A helical minibinder against a gamma-butyrobetaine hydroxylase-like domain

The binder covers a patch of beta strands, and a short loop joining two of them, on the gamma-butyrobetaine hydroxylase-like N-terminal domain-containing protein. This surface mixes small and hydrophobic side chains with several glutamates.

Target sequence: MLRCENIASIGDEVALAWSDGLETYVKYEDLRRACPCAKCQGEPDVTGKIISLGDVEYNENSFKLVRWENIGGYAFQFWWADGHSTGIYSYEYLRKLER

The starting minibinder, 86 residues long: PPDWRELADEVLRRATNAASMADLMNELGEELVAAGDEEGLSLFVDEVVRRGVRSMSGNEQRFFRRISERMRRIYLREIRERKRRQ

In silico complex, binder last:
């Protein structure tokens, strides 16, 4: 089972250390733009095609990370200075963001 | 202007593990970034790493060394970019 052993903020990036020895580094902007919540990603229709529910408007506070919380040992939730916090990023999802 | 030695001492005094040490470096290192103090920032990072790793396990030490070096590069670039804009 993949575990997150460490998470830290460094400059404008988040660093994660995984139980298999790999590390992920993601810039705040990239993390915010990849938010997996329905508002940010849109809602899929019956065919799985994504339907955007609205425009996501970013300002400079959208890319300032306020804090995070571990969710059940499988995901993180991130709070942004613009008040957005609805995304639940699984560990597997976070691993894919760095590429 | 902020004193990098006092800031490093504060990090080492308050930190309880590698993650909290990194968080404190990020918080207190920004004072040196705001002051534009490139030399002080590098000395700050070097001192925290030199003293901080003595209390860490092997895995914690490796993670801490890697993120500390990345933090140094990010913050030095930030200082230099701010100077170019002026």
């Amino acid at each position: 089972m993949l575990r997150c052993e460490n998470i830290a903020s460094i400059g404008d990036e988040v660093a994660l250390a995984w139980s298999d020895g790999l590390e992920t580094y993601v810039k705040y902007e990239d993390l915010r733009r990849a938010c997996p919540c329905a508002k940010c990603q849109g809602e899929p229709d019956v065919t799985g095609k994504i339907i955007s529910l609205g425009d996501v408007e970013y300002n400079e506070n959208s890319f300032k990370l306020v804090r995070w919380e571990n969710i059940g040992g499988y995901a993180f939730q991130f709070w942004w200075a613009d008040g957005h916090s609805t995304g639940i990023y699984s560990y597997e999802y976070l691993r894919k963001l760095e590429r | 202007p902020p004193d990098w030695r006092e800031l490093a001492d504060e990090v080492l005094r308050r930190a309880t593990n590698a993650a909290s040490m990194a968080d404190l470096m990020n918080e207190l290192g920004e004072e040196l970034v705001a002051a534009g103090d490139e030399e002080g920032l590098s000395l700050f990072v070097d001192e925290v790493v030199r003293r901080g790793v003595r209390s860490m396990s092997g895995n914690e030490q490796r993670f801490f060394r890697r993120i500390s070096e990345r933090m140094r590069r990010i913050y030095l670039r930030e200082i230099r970019e701010r100077k170019r804009r002026q």

All structures and outcomes here come from computational predictions of the interface, and no affinity has been measured. Each variant is made from and compared with the baseline, the best design so far.

With lysine in place of Arg66, in binder helix 4, the modelled interaction is essentially unchanged. Both side chains lie against target Glu23 and form a salt bridge with it, so either positive group seems to serve. The baseline keeps arginine.

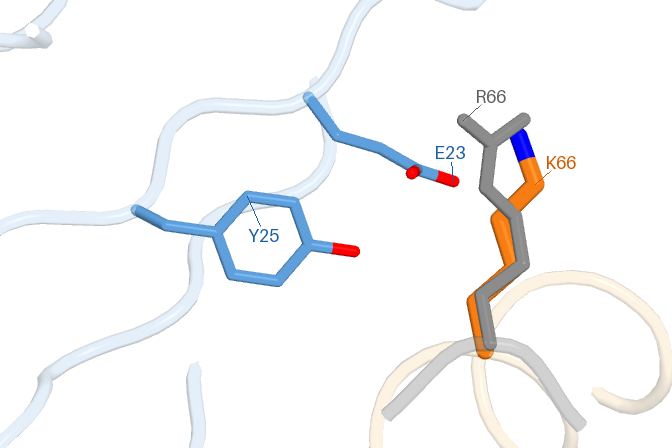
Lysine (new, orange) in place of Arg66 (old, gray), with target Glu23 and Tyr25 in blue. In every panel, a dashed line is a polar contact in that particular model; the text goes by what most predictions agree on, which may be fewer bonds.

Serine in place of Phe63, also in helix 4, weakens the modelled interaction. The ring covers target Asn6, Ala15 and Ala17, which a small polar group probably cannot do. The variant has no reliably predicted placement, so its contacts are unknown.

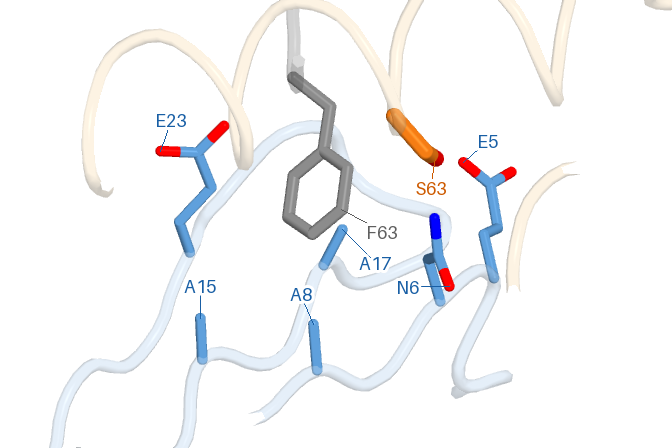
Serine in place of Phe63, near target Asn6, Ala15 and Ala17.

Methionine in place of Ile74, further along helix 4, makes the modelled interaction much stronger. Isoleucine meets target Glu13, while methionine reaches Gly11 too, perhaps because an unbranched chain follows the loop more easily. Elsewhere, binder Phe63 picks up target Ile7, and binder Tyr75 leaves Gly11. This becomes the baseline.

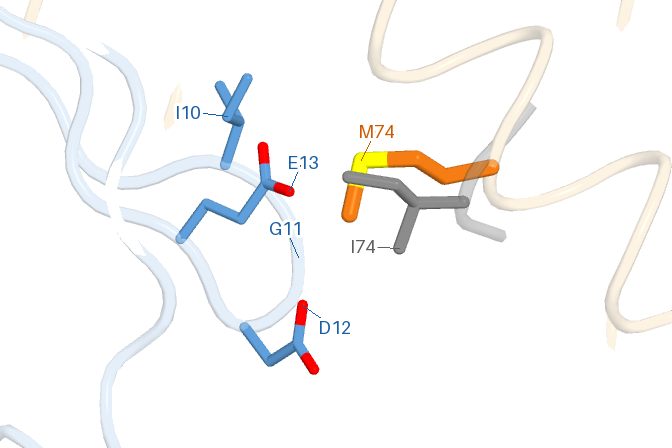
Methionine in place of Ile74, beside target Gly11 and Glu13.

The modelled interaction gets far stronger with serine in place of Asn26, in helix 2. Asparagine hydrogen-bonds to the backbone of target Ser9 and Gly11 and leans on Ile10; serine keeps only the Gly11 bond. Binder Tyr75 returns to Gly11, and binder Arg70 comes off Ile10. The contacts do not readily explain the gain, though a shorter side chain may bond with less strain. Ser26 is carried forward.

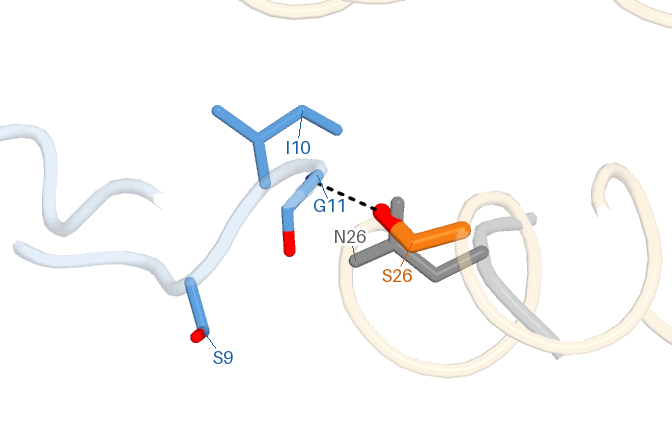
Serine in place of Asn26, with target Ser9, Ile10 and Gly11.

Valine in place of Ile67, in helix 4, gives a weaker modelled interaction. Both rest on target Ile10, which binder Met74 now also reaches. Valine is one carbon smaller and may fill this hydrophobic space less well.

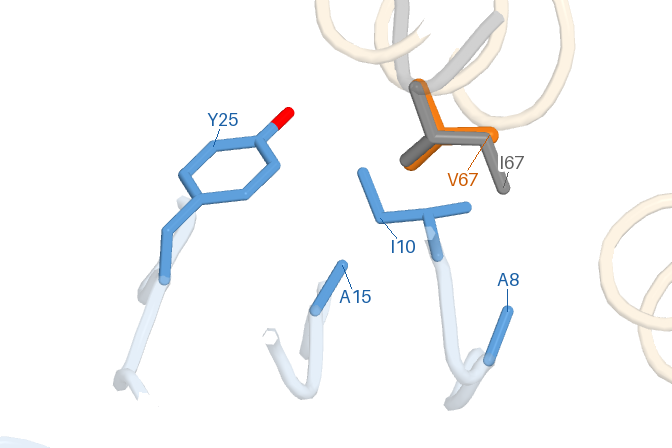
Valine in place of Ile67, near target Ile10 and Tyr25.

With threonine in place of Ser26, the modelled interaction weakens. The hydrogen bond to the backbone of target Gly11 survives, and threonine also presses against that residue. Its extra methyl group may crowd the loop.

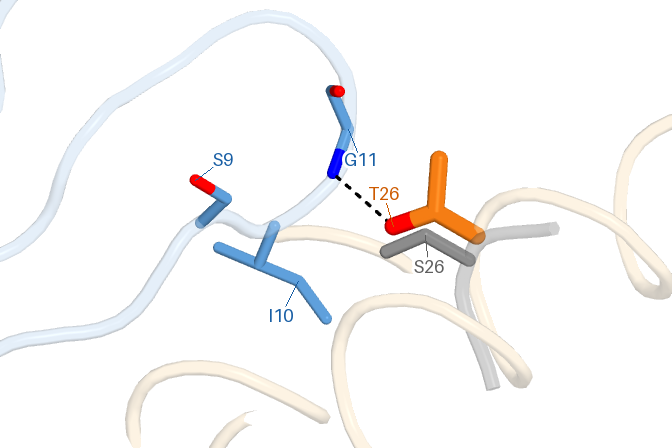
Threonine in place of Ser26, beside target Ile10 and Gly11.

Isoleucine in place of Ala22, in helix 2, leaves the modelled interaction much weaker. Alanine only grazes target Ala8, Ser9 and Ile10, whereas isoleucine bears on Ala8. Hydrogen bonds from binder Ser26 to target Gly11 and from binder Asn59 to target Glu5 disappear, as does the contact of binder Met74 with target Glu13. The added bulk probably props the surfaces apart.

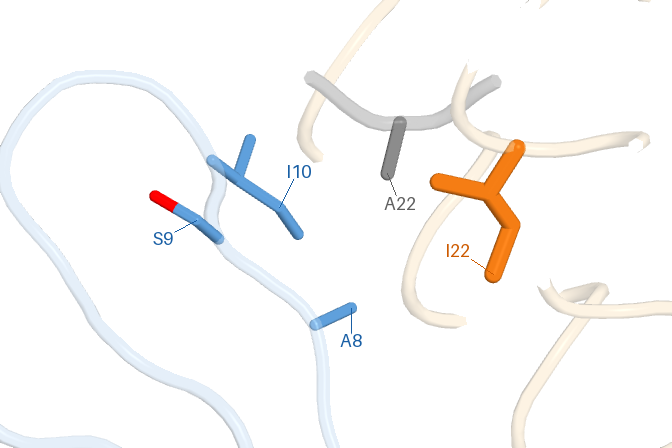
Isoleucine in place of Ala22, facing target Ala8, Ser9 and Ile10.

Serine in place of Ala19 together with methionine in place of Ala22, both in helix 2, weakens the modelled interaction sharply. Ala19 skims target Ile7, Ala8 and Trp68; serine bonds to the Ile7 backbone, while methionine sits on Ala8. Binder Met74 shifts from target Glu13 toward Gly11, and binder Ser26 and Asn59 again lose their hydrogen bonds. This resembles the suspected crowding at position 22, although the two replacements cannot be separated.

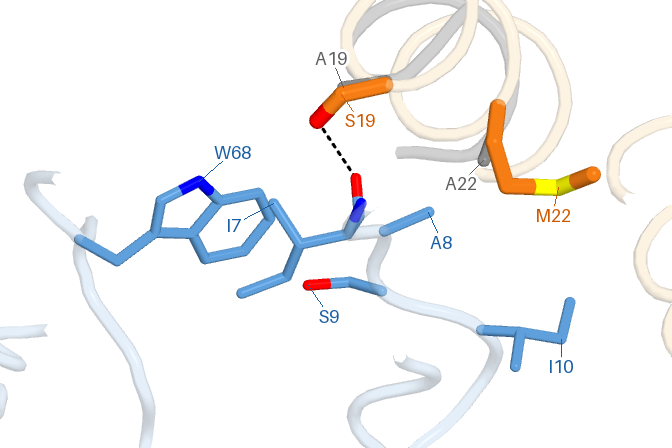
Serine in place of Ala19 and methionine in place of Ala22, near target Ile7, Ala8 and Trp68.

A much weaker modelled interaction follows from tryptophan in place of Ala19 combined with serine in place of Asn59. The indole lies against target Asn6 and Ile7, where alanine made little contact. In helix 4, serine gives up the hydrogen bond to target Glu5 and merely brushes Asn6. The bulk, the missing bond or both could be responsible.

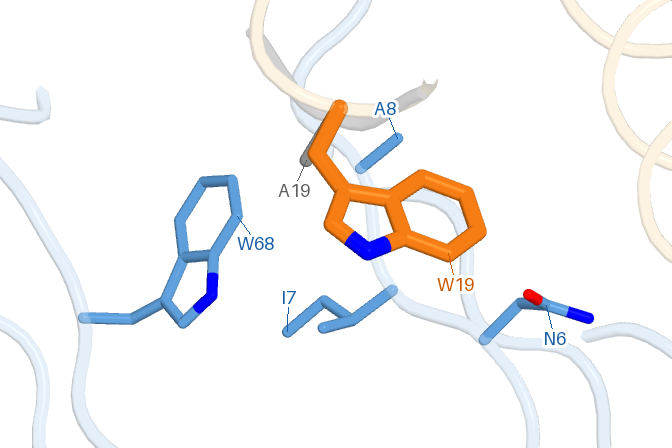
Tryptophan in place of Ala19, with target Asn6, Ile7 and Trp68.

Valine in place of Met25, in helix 2, greatly weakens the modelled interaction. Methionine just reaches target Ile10, and valine makes no lasting target contact. So small a loss hardly explains the result; methionine may also support the binder's own fold.

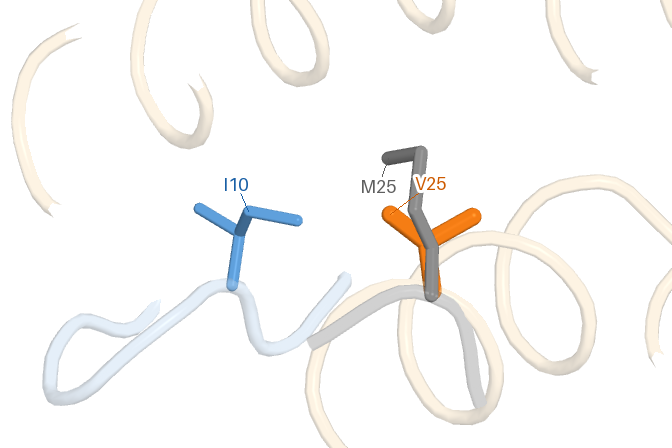
Valine in place of Met25, near target Ile10.

Serine in place of Phe63, now on the baseline carrying Ser26 and Met74, makes the modelled interaction far weaker. Here the ring spans target Asn6, Ile7, Ala8, Ala15 and Ala17. Without it, the binder's placement is again uncertain, which suggests that the ring is an anchor.

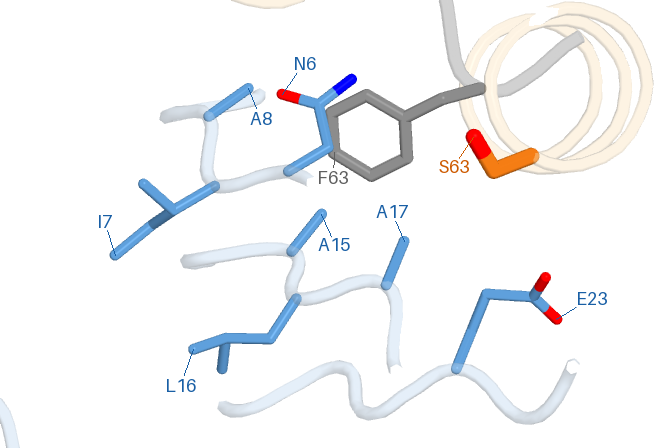
Serine in place of Phe63, over target Asn6, Ile7, Ala8, Ala15 and Ala17.

With glutamine in place of Ala22, the modelled interaction gets much weaker. Like alanine, it makes only glancing contact with target Ala8, Ser9 and Ile10, and binder Tyr75 loses target Gly11. These contacts explain little, but limited room would fit every replacement tried at position 22.

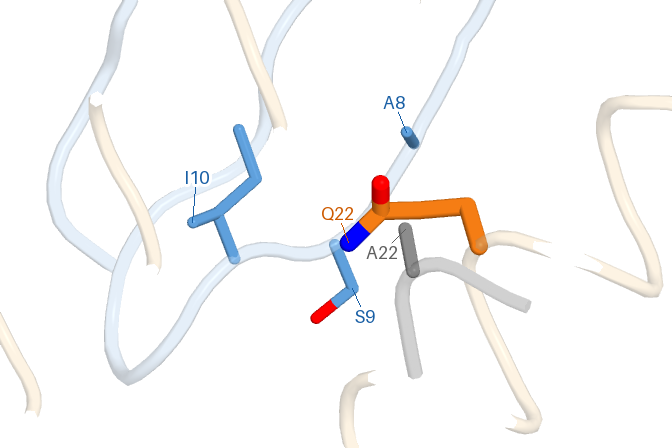
Glutamine in place of Ala22, facing target Ala8, Ser9 and Ile10.

The modelled interaction weakens with glutamine in place of Tyr75, in helix 4. The ring lies over target Gly11, whose lack of a side chain exposes the backbone, while glutamine finds no consistent partner. A new contact between binder Ala19 and target Ala8 apparently does not compensate.

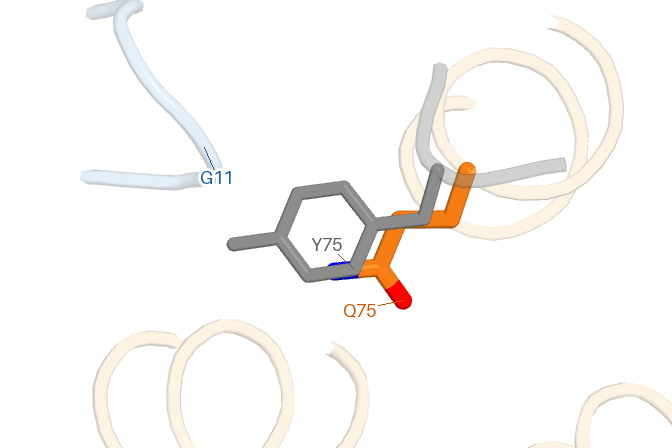
Glutamine in place of Tyr75, near target Gly11.

Glutamate in place of Arg66 produces a far weaker modelled interaction. The salt bridge to target Glu23 gives way to faint contact with Glu23 and Tyr25. Since lysine is tolerated on the starting design, the reversed charge is the likely cause.

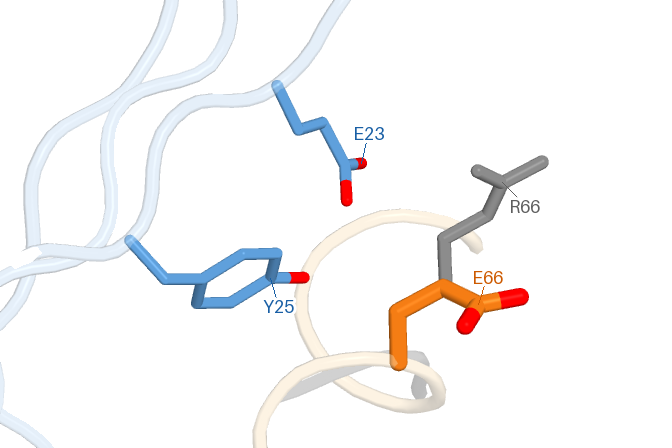
Glutamate in place of Arg66, with target Glu23 and Tyr25.

Leucine in place of Phe63 plus histidine in place of Met74 weakens the modelled interaction greatly. The pair removes the ring covering the target strands and puts a more polar group where methionine met target Glu13. No dependable arrangement of the complex emerges, and neither replacement can be singled out.

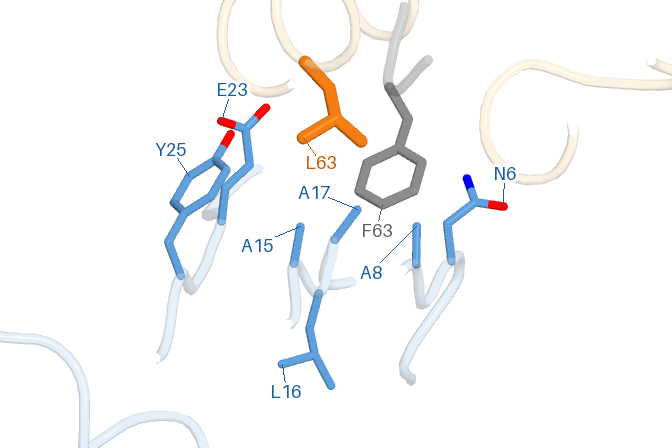
Leucine in place of Phe63, over target Asn6, Ala8, Ala15 and Ala17.

With leucine in place of both Ala18 and Met71, the modelled interaction gets stronger. In helix 2, Leu18 lightly meets target Asn6 and Ala8, where alanine had no stable contact. In helix 4, Leu71 takes over methionine's contact with target Ile10. Binder Asn59 loses its bond to target Glu5. A better hydrophobic fit or steadier helices might explain the gain, which could come from either replacement. Both enter the baseline.

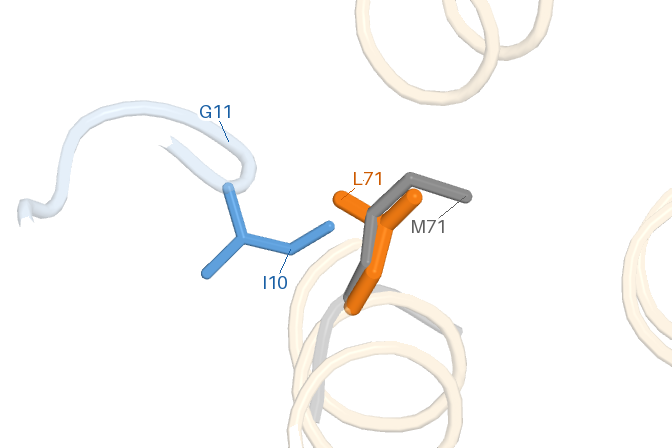
Leucine in place of Met71, beside target Ile10 and Gly11.

Glycine in place of Glu60, in helix 4, leaves the modelled interaction about level. Both residues scarcely reach target Asn6, so this side chain seems to contribute little. The baseline retains glutamate.

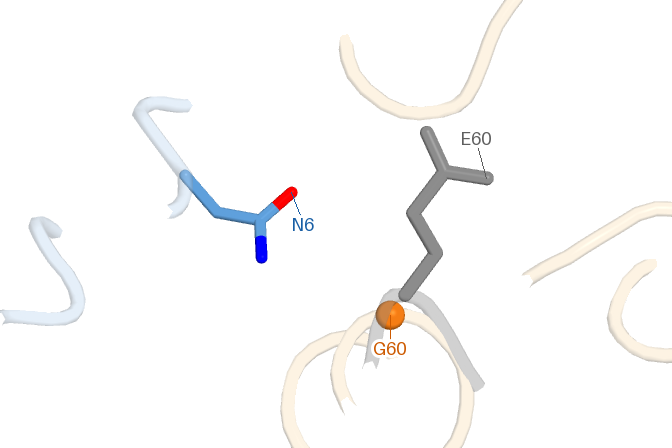
Glycine in place of Glu60, near target Asn6.

Threonine in place of Asp23 with histidine in place of Ser26, both in helix 2, makes the modelled interaction much weaker. Position 23 stays at the fringe of target Ser9. Histidine rests against target Gly11 without serine's backbone hydrogen bond, and binder Met74 loses target Glu13. Crowding at position 26 is plausible, but neither replacement is tested alone.

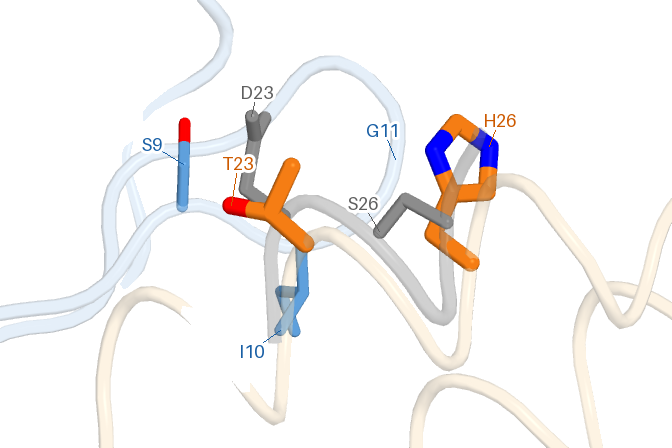
Threonine in place of Asp23 and histidine in place of Ser26, with target Ser9, Ile10 and Gly11.

The best design overall carries Leu18, Ser26, Leu71 and Met74. Its modelled interaction is far stronger than that of the start, and its interface is predicted with confidence.

Final sequence: PPDWRELADEVLRRATNLASMADLMSELGEELVAAGDEEGLSLFVDEVVRRGVRSMSGNEQRFFRRISERLRRMYLREIRERKRRQ

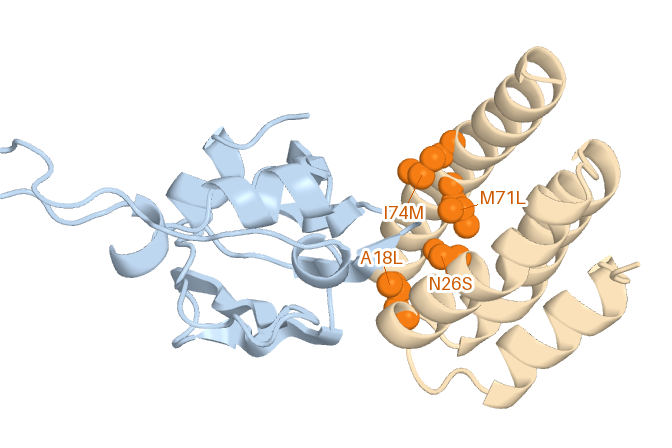
The final complex, with the target pale blue, the binder pale orange and side chains that differ from the start as orange spheres.

Against this target, the predictions favor a hydrophobic face on binder helix 4. Phe63 spreads across the target's alanine-rich strands, Ile67 meets target Ile10 and Tyr25, and Leu71 also rests on Ile10. Near the loop, they favor a flexible methionine at binder position 74 and tyrosine at 75, although the tyrosine's contact comes and goes. Positive side chains complete the face, with binder Arg66 pairing with target Glu23 and binder Arg70, never varied, with target Glu13.

On binder helix 2, the predictions favor small residues where the surfaces come close: serine at 26 to bond with the backbone of target Gly11, and alanine at 22. Binder Ala19 ends up against target Trp68, though it and Leu18 are assessed only through paired replacements, and Met25 is worth keeping despite its slight contact. The changes to avoid, by these predictions, are added bulk at 22 or 26, valine at 25 or 67, a negative charge at 66 and loss of the aromatic ring at 63.